# Mutations in a minibinder for a Lacihabitans LytTR family regulator

The target is a LytTR family transcriptional regulator from Lacihabitans, or possibly one domain of it. Its binding site spans strands, their adjoining loops and a helical stretch bearing basic side chains. The binder is a 70-residue protein with three helices and an acidic tail.

Target sequence: MNLKYIFVGCQKNVRSTDVVYVQAKANYSIVKMKDGREFLVATTLKRMEEKLEGCGFIRPHKSFLINTEYILKYESGVLSLTNGLSCGCSRRKRQEIDLMFGSSKRLYIKKTLV

Starting binder: GPSRAAILRRMRRMRRRANRAYDRVEADPGNERLMRRASRLNERFIRFVKQNPDVAALMEGEDDEEGEDD

Computed backbone of the complex, before any changes:
């Protein structure tokens, strides 16, 4: 898992490890930081996914790119993040994500956050 | 005022311009002039989107196909 710096506007580069998720809106993206800040960027989610390749991000459906370091729990096709977000998987992504965290019949809980 | 189609073409152009500026920042990290320009273009694009939410909605929901960002 690699650390990268991502330019988020406001003349700031942020560490990929501090990004919880990126959410697609209409024609921009929201970069959600672990400290609660949000940055609105013209970059599409597809482009952001390419930039964050190898940084531990997954795309469970078309509107969310999620840093796996902040996944608290996965159960029944729903990812629960440390910041309180719940994110389902699209039909196309469900099988892939199930394999990543075990079958949908298994509960995944990240133990490093105890 | 301008047509919805004209606003959409401008909105797409502004997004492309902001993204190209981002690419330049990434190719030359720490260049403050490039970072300031990319920030201004991003802010202008986001403001334009918020001023034209009905047109912005027309850009959403397009399939994620190769070259969409180009």
């Amino acid at each position: 898992m690699n650390l990268k710096y991502i330019f988020v506007g406001c003349q700031k580069n942020v560490r990929s490890t501090d990004v919880v998720y990126v959410q697609a809106k209409a024609n921009y993206s929201i970069v959600k930081m672990k400290d609660g800040r949000e940055f609105l960027v013209a970059t599409t989610l597809k482009r952001m996914e390419e930039k964050l390749e190898g940084c531990g991000f997954i795309r469970p459906h078309k509107s969310f790119l999620i840093n796996t370091e902040y996944i608290l729990k996965y159960e029944s096709g729903v990812l629960s993040l440390t910041n309180g977000l719940s994110c389902g998987c699209s039909r196309r992504k469900r099988q892939e994500i199930d394999l990543m965290f075990g079958s949908s019949k298994r509960l995944y809980i990240k133990k490093t956050l105890v | 005022g301008p047509s919805r189609a004209a606003i959409l073409r401008r909105m797409r152009r502004m997004r492309r311009r902001a993204n190209r500026a981002y690419d330049r920042v990434e190719a030359d990290p720490g260049n403050e002039r490039l970072m300031r320009r990319a920030s201004r273009l991003n802010e202008r694009f986001i403001r334009f989107v918020k001023q034209n939410p009905d047109v912005a909605a027309l850009m959403e929901g397009e399939d994620d196909e190769e070259g969409e960002d180009d």

Every structure and effect described here is a model-based prediction, untested by experiment. Each mutant is built on, and compared with, the best design so far, called the baseline.

## N42V

The N42V mutant is predicted to bind far less avidly than the baseline. Binder Asn42, in helix 2, hydrogen-bonds to the backbone of target Leu40 and Ala42 and rests against Val41. With valine, the complex cannot be modelled reliably. Valine is similar in size but has no side-chain donor or acceptor, suggesting that these bonds anchor the binder.

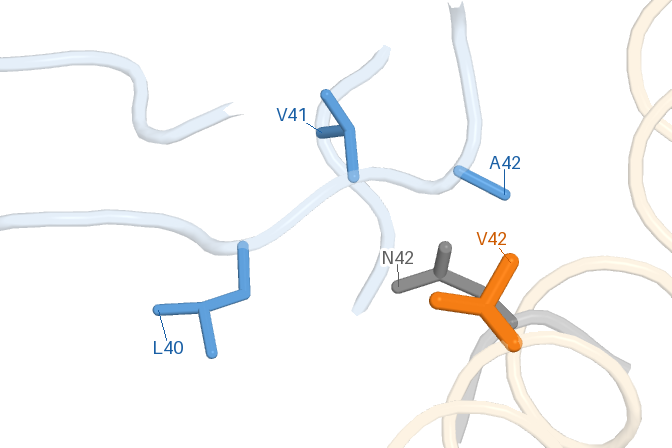
N42V beside target Leu40, Val41 and Ala42, with the old side chain gray, the new one orange and target residues blue. The close-ups each come from a single predicted structure, whose polar contacts are dashed; the text goes by what most predictions agree on, which may be fewer bonds.

## N42F

With N42F, predicted binding drops sharply. Again no dependable binding arrangement emerges. Phenylalanine offers more nonpolar surface than valine but is equally unable to satisfy the target backbone, so the binder probably needs the amide here. Asn42 stays.

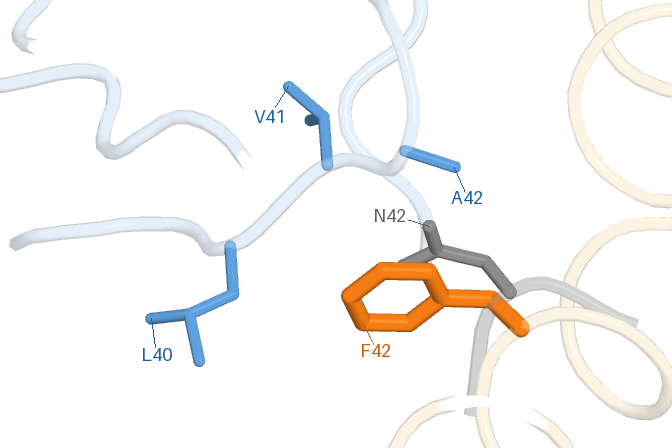
N42F with target Leu40, Val41 and Ala42.

## E26L

Carrying E26L, the binder is expected to be about as strong as the baseline. Glu26, in binder helix 1, forms a salt bridge with target Lys51. Leucine keeps only the close contact, while binder Asp23 takes up a salt bridge to that lysine, which may compensate. The mutation is not kept.

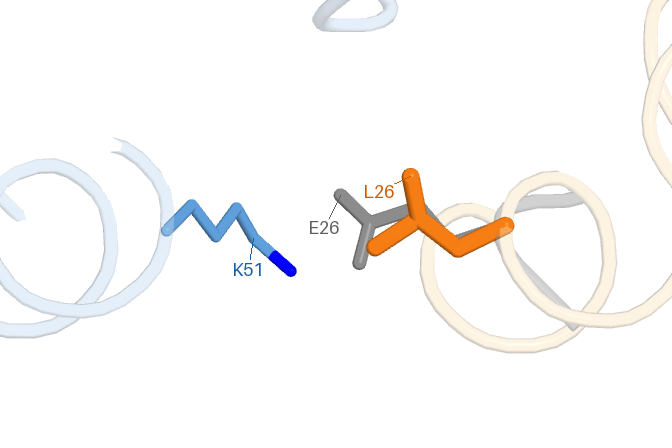
E26L with target Lys51.

## D69Q

The computed outcome of D69Q is no real change in binding. Neither aspartate nor glutamine makes lasting target contact from this position in the binder's tail, so the lost charge appears unimportant. The baseline stands.

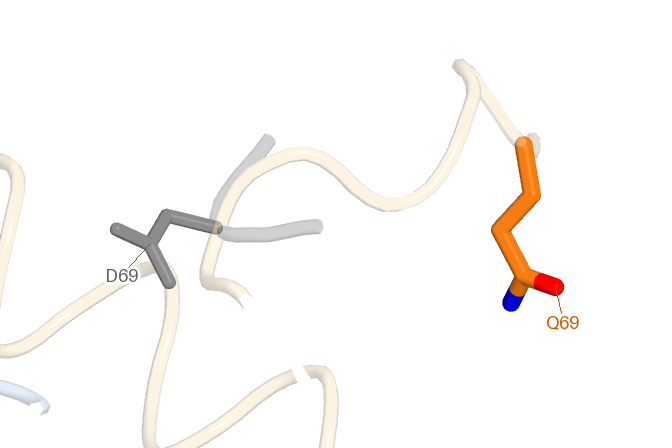
D69Q, with the old binder laid onto the new pose and no target residue near enough to draw.

## E60S

The E60S mutant is predicted to bind about as avidly as the baseline. Glu60, early in the binder's tail, lies against target Ala26. The shorter serine only grazes it, but binder Gly61 gains a backbone-to-backbone hydrogen bond with Ala26, possibly offsetting the loss. Glu60 remains.

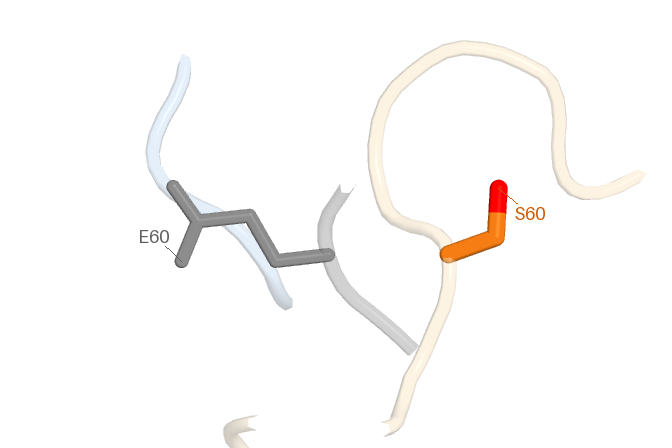
E60S, with the old binder laid onto the new pose and no target residue within drawing range.

## Y22H and F45Y

With Y22H and F45Y together, modelled binding goes up. In binder helix 1, Tyr22 lies against target Phe7 and Val41; histidine keeps the Phe7 contact, gives up Val41 and hydrogen-bonds to Thr43. In binder helix 2, Tyr45 preserves the contacts of Phe45 with target Asn27 and Ala42 and adds a hydrogen bond to the Asn27 backbone.

Both mutations thus pair a ring with a new polar interaction, a plausible fit for this mixed surface, although their contributions are not separated. This mutant becomes the baseline.

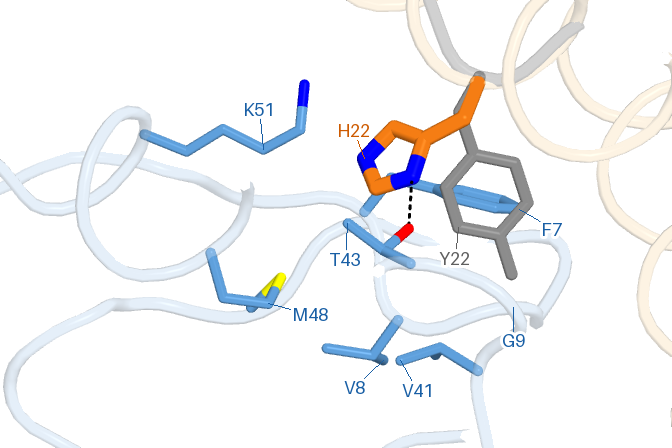
Y22H amid target residues including Phe7, Val41 and Thr43.

## Y45W and E60P

Carrying Y45W and E60P, the binder is expected to be weaker than the baseline. Tryptophan retains the tyrosine's contacts with target Asn27 and Ala42, including the backbone hydrogen bond, and proline brushes target Ala26 as glutamate does. Binder Asn19 loses contact with target Ala42, but the contacts offer no clear explanation. Either the larger ring or a stiffer tail could be responsible. Neither is kept.

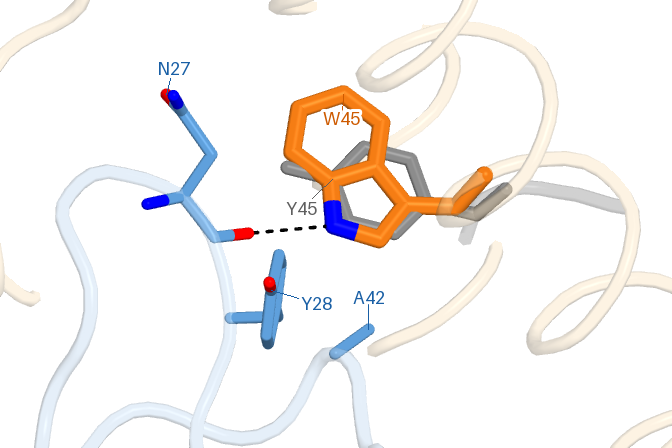
Y45W with target Asn27, Tyr28 and Ala42.

## S39E and D63V

The predicted outcome of S39E with D63V is essentially unchanged binding. Ser39, in binder helix 2, hydrogen-bonds to the backbone of target Gly9 and touches Cys10 and Gln11. Glutamate lies along the same loop and bonds to Gln11 instead. In the binder's tail, valine trades a glancing contact with target Thr44 for a closer one with Ala26. These exchanges appear to balance, and the baseline is retained.

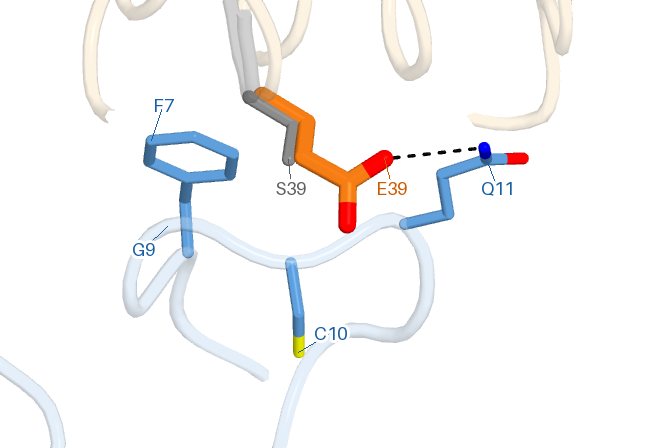
S39E with target Phe7, Gly9, Cys10 and Gln11.

## Y45F and E62K

The mutant with Y45F and E62K is expected to bind about as well as the baseline. Restoring phenylalanine removes the hydrogen bond to the target's Asn27 backbone but preserves contact with Asn27 and Ala42. Binder residue 62 stays off the target with either charge. Unless the mutations cancel, the ring at position 45 seems to matter more than its hydroxyl. Neither is adopted.

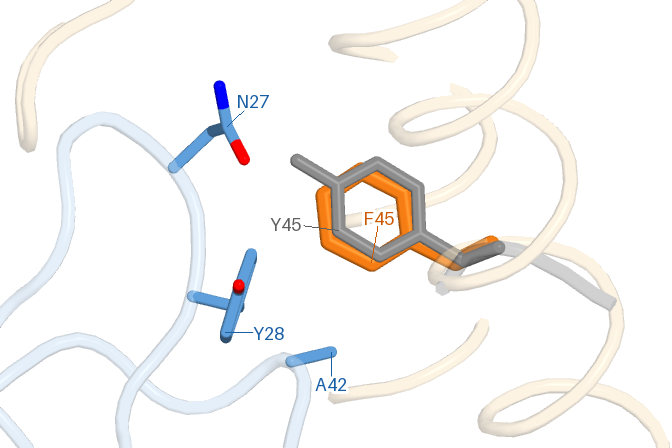
Y45F with target Asn27, Tyr28 and Ala42.

## P29L

With P29L, predicted binding rises. Pro29, in the loop after binder helix 1, makes no persistent target contact, whereas leucine reaches target Tyr5. Nearby, binder Glu26 now touches target Phe7 and hydrogen-bonds to its backbone. The gain plausibly comes from covering more of this aromatic strand, perhaps helped by releasing proline's backbone constraint. Leu29 joins the baseline.

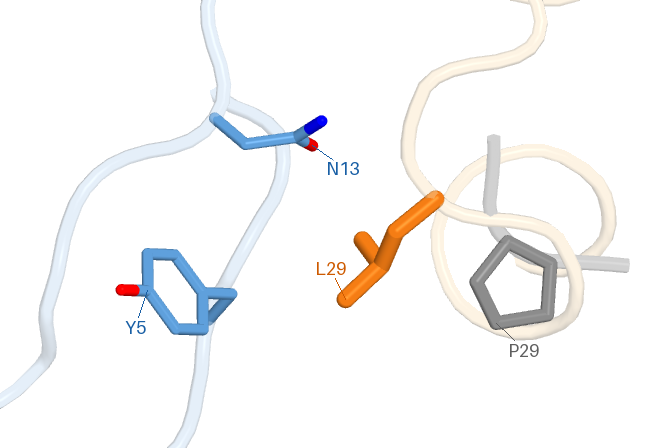
P29L with target Tyr5 and Asn13.

## D63E

Carrying D63E, the binder is modelled as no stronger or weaker than the baseline. Binder Asp63 now rests against target Lys46. The longer glutamate keeps that contact and adds a hydrogen bond to the Lys46 backbone, but a bond from a presumably mobile tail may be worth little. Asp63 stays.

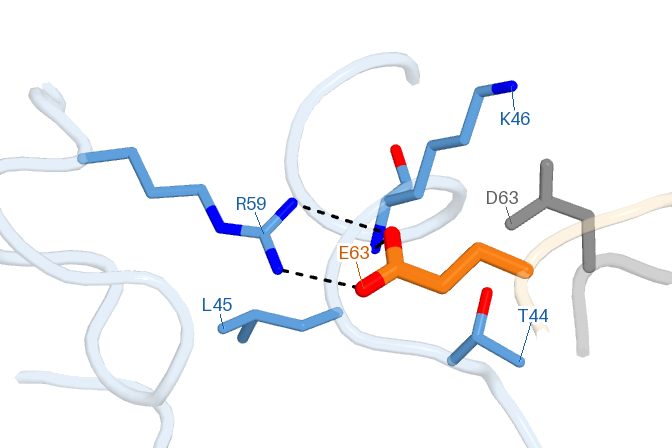
D63E with target Thr44, Leu45, Lys46 and Arg59.

## E60K and D63N

The computed outcome of E60K with D63N is no appreciable change in binding. Lysine loosens the contact with target Ala26. Asparagine leaves target Lys46, settles against Ala24 and Thr44, and hydrogen-bonds to Ser29 and the backbone of Lys25, Tyr28 and Leu45. Meanwhile, binder Asn19 loses a hydrogen bond to target Thr43. Such losses, or the cost of ordering the tail, may offset the new network. Neither mutation is kept.

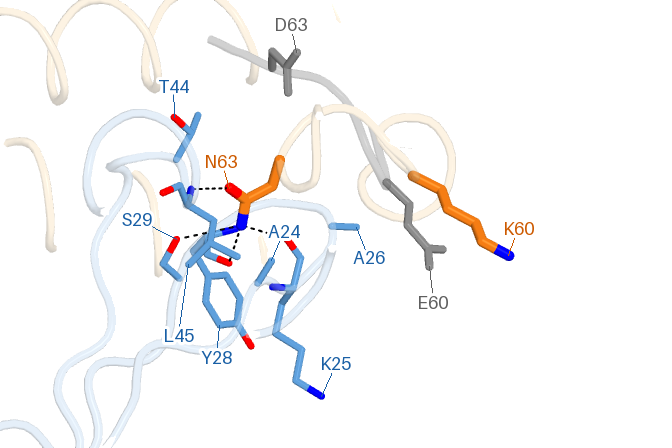
D63N and E60K near target Ala24, Lys25, Ala26, Tyr28, Ser29, Thr44 and Leu45, with the old binder laid onto the new pose.

## R36F and Y45I

The mutant with R36F and Y45I is predicted to bind much less avidly than the baseline. In binder helix 2, Phe36 meets target Gln11 more closely than arginine does. Ile45, however, keeps only the contact with target Ala42, losing both the packing and the hydrogen bond at Asn27. Binder Ala56 also loses its bond to Asn27. Disruption around this target loop is the likelier cause, though the pair alone cannot establish that. Both are discarded.

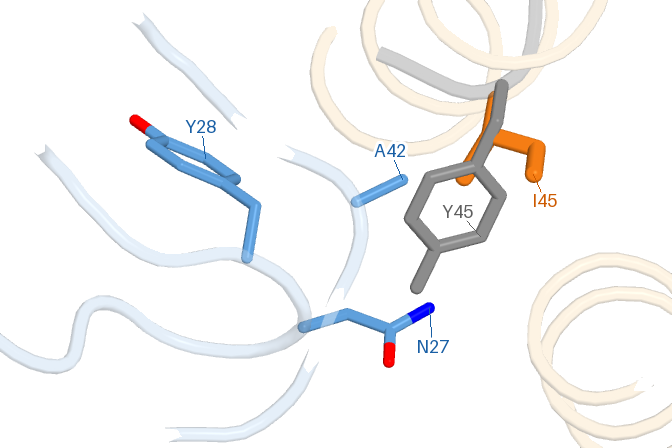
Y45I with target Asn27, Tyr28 and Ala42.

## N19R and A56G

With N19R and A56G, computed binding increases. Asn19, in binder helix 1, hydrogen-bonds to target Thr43; arginine instead lies against target Ala42 and bonds to its backbone, while binder His22 gains close contact with Thr43. In binder helix 3, glycine preserves the alanine's backbone hydrogen bond to target Asn27. A better fit around these target residues is plausible, but neither mutation can be credited alone. Both enter the baseline.

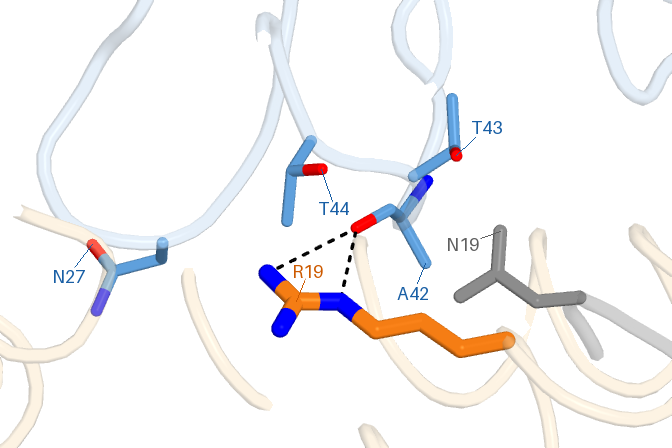
N19R with target Asn27, Ala42, Thr43 and Thr44.

## R19F and D70T

Carrying R19F and D70T, the binder is expected to be weaker than the baseline. Phenylalanine gives up the bond to the target's Ala42 backbone and spreads across Ala42, Thr43 and Arg47. Binder residue 70 remains free of the target. Along the binder, His22 loses contact with target Thr43, Glu26 its bond to Phe7, and Leu29 its contact with Tyr5. The bulky ring may displace helix 1, although its effect is not isolated. The baseline stands.

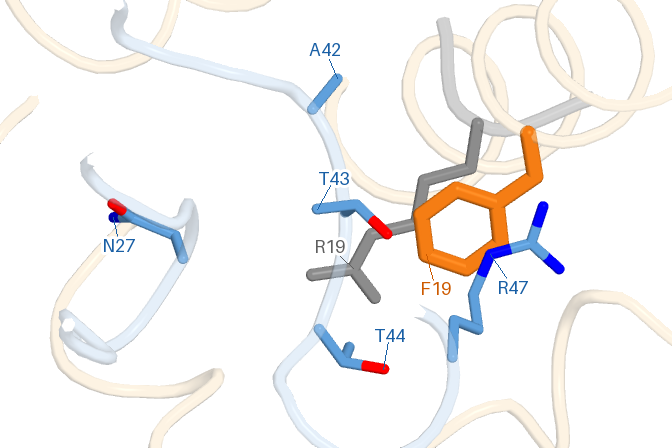
R19F with target Asn27, Ala42, Thr43, Thr44 and Arg47.

## H22F and I46L

The predicted outcome of H22F with I46L is a loss of binding. Phenylalanine keeps the contact with target Phe7 but exchanges Thr43 for Val41, resembling the original tyrosine. Leucine, in binder helix 2, meets target Tyr28 and Leu40 as isoleucine does. The shift away from Thr43 suggests that histidine suits position 22 better, though a poorer fit of Leu46 is also possible. Neither is kept.

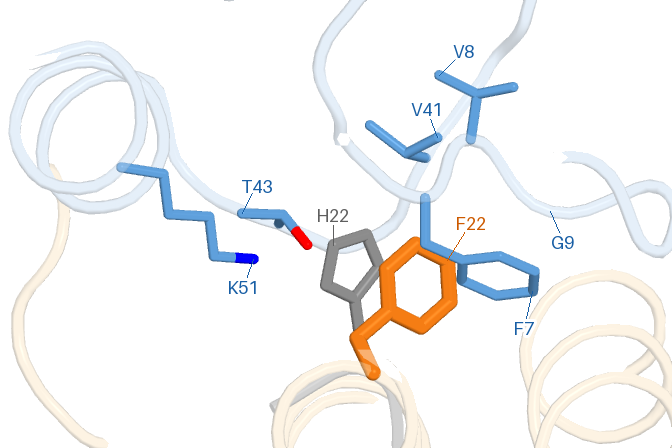
H22F amid target residues including Phe7, Val41 and Thr43.

## R19I

The R19I mutant is expected to bind about as avidly as the baseline. Isoleucine loses the hydrogen bond to the target's Ala42 backbone, yet still touches Ala42 and also reaches Arg47. Neither that bond nor a positive charge therefore seems essential at binder position 19, where aliphatic contact can apparently substitute. Arg19 remains.

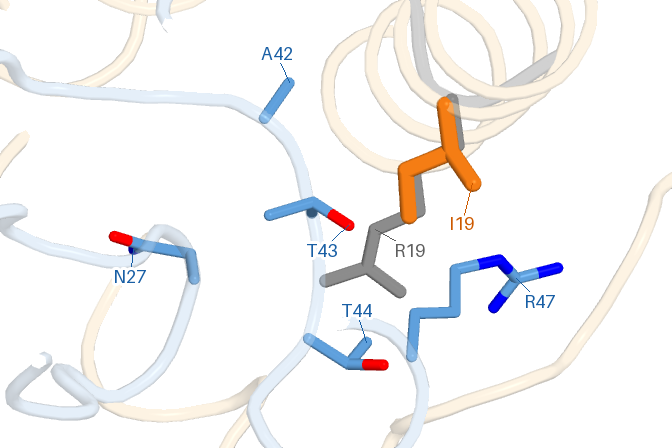
R19I with target Asn27, Ala42, Thr43, Thr44 and Arg47.

## Y45I

With Y45I alone, predicted binding falls steeply. Isoleucine again touches target Ala42 but not Asn27. Binder Arg19 also loses its hold on Ala42 and ends up near the like-charged target Arg47. This mutation is thus enough for a large loss without R36F. Since phenylalanine is tolerated without the hydrogen bond, the missing ring contact with Asn27 is the probable cause. Tyr45 stays.

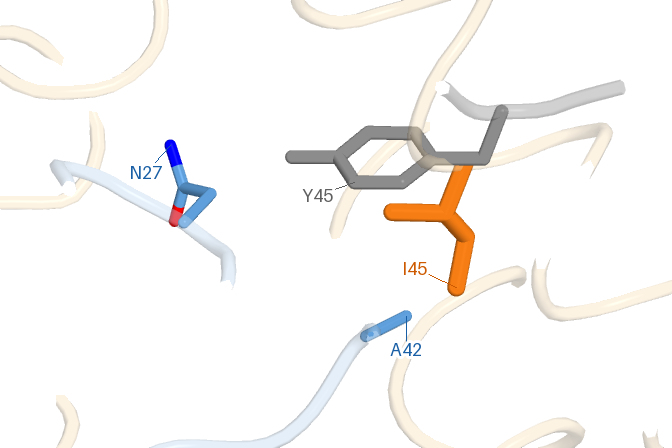
Y45I with target Asn27 and Ala42.

## E26F

Carrying E26F, the binder is predicted to be about as strong as the baseline. Phenylalanine keeps the contacts with target Phe7 and Lys51 and adds Ile6, but forfeits the bond to the Phe7 backbone. Binder Leu29 also loses target Tyr5, so gains and losses seem to cancel. Glu26 is retained.

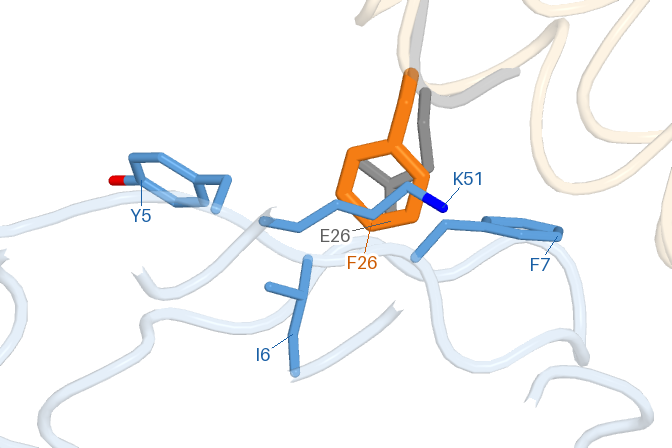
E26F with target Tyr5, Ile6, Phe7 and Lys51.

## The final design

The best design carries N19R, Y22H, P29L, F45Y and A56G. It is predicted to bind far better than the starting binder, and its interface is modelled with confidence.

Final binder: GPSRAAILRRMRRMRRRARRAHDRVEADLGNERLMRRASRLNERYIRFVKQNPDVGALMEGEDDEEGEDD

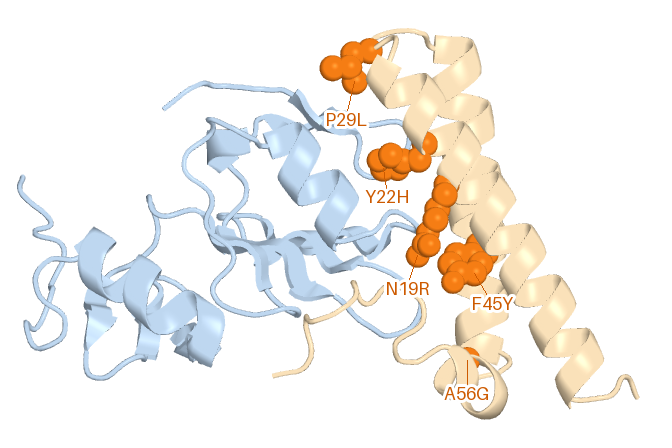
The final complex, with the target pale blue, the binder pale orange and side chains that differ from the start as orange spheres.

## What the target wants from a binder

The predictions favor two anchors in binder helix 2: asparagine at position 42, bonding to the backbone of target Leu40 and Ala42, and a six-membered aromatic ring at position 45, against target Asn27 and Ala42. Tyrosine and phenylalanine both appear to serve there. Beside them, binder Ile46 and Val49 supply nonpolar contact with target Tyr28, though neither is tested alone.

On the target's aromatic strand, the models favor leucine at binder position 29 to reach Tyr5, while binder Val25, Met35 and Ala38 surround Phe7. Histidine at binder position 22, spanning target Phe7 and Thr43, is supported only by paired mutations. Binder position 19 accepts arginine or isoleucine, and position 26 accepts acidic or hydrophobic side chains. Extra contacts from the tail bring no clear predicted benefit.

The predictions argue most strongly against valine or phenylalanine at binder position 42 and isoleucine at 45. They also suggest caution with phenylalanine at 19 or 22 and tryptophan at 45, each of which fares worse alongside a second mutation.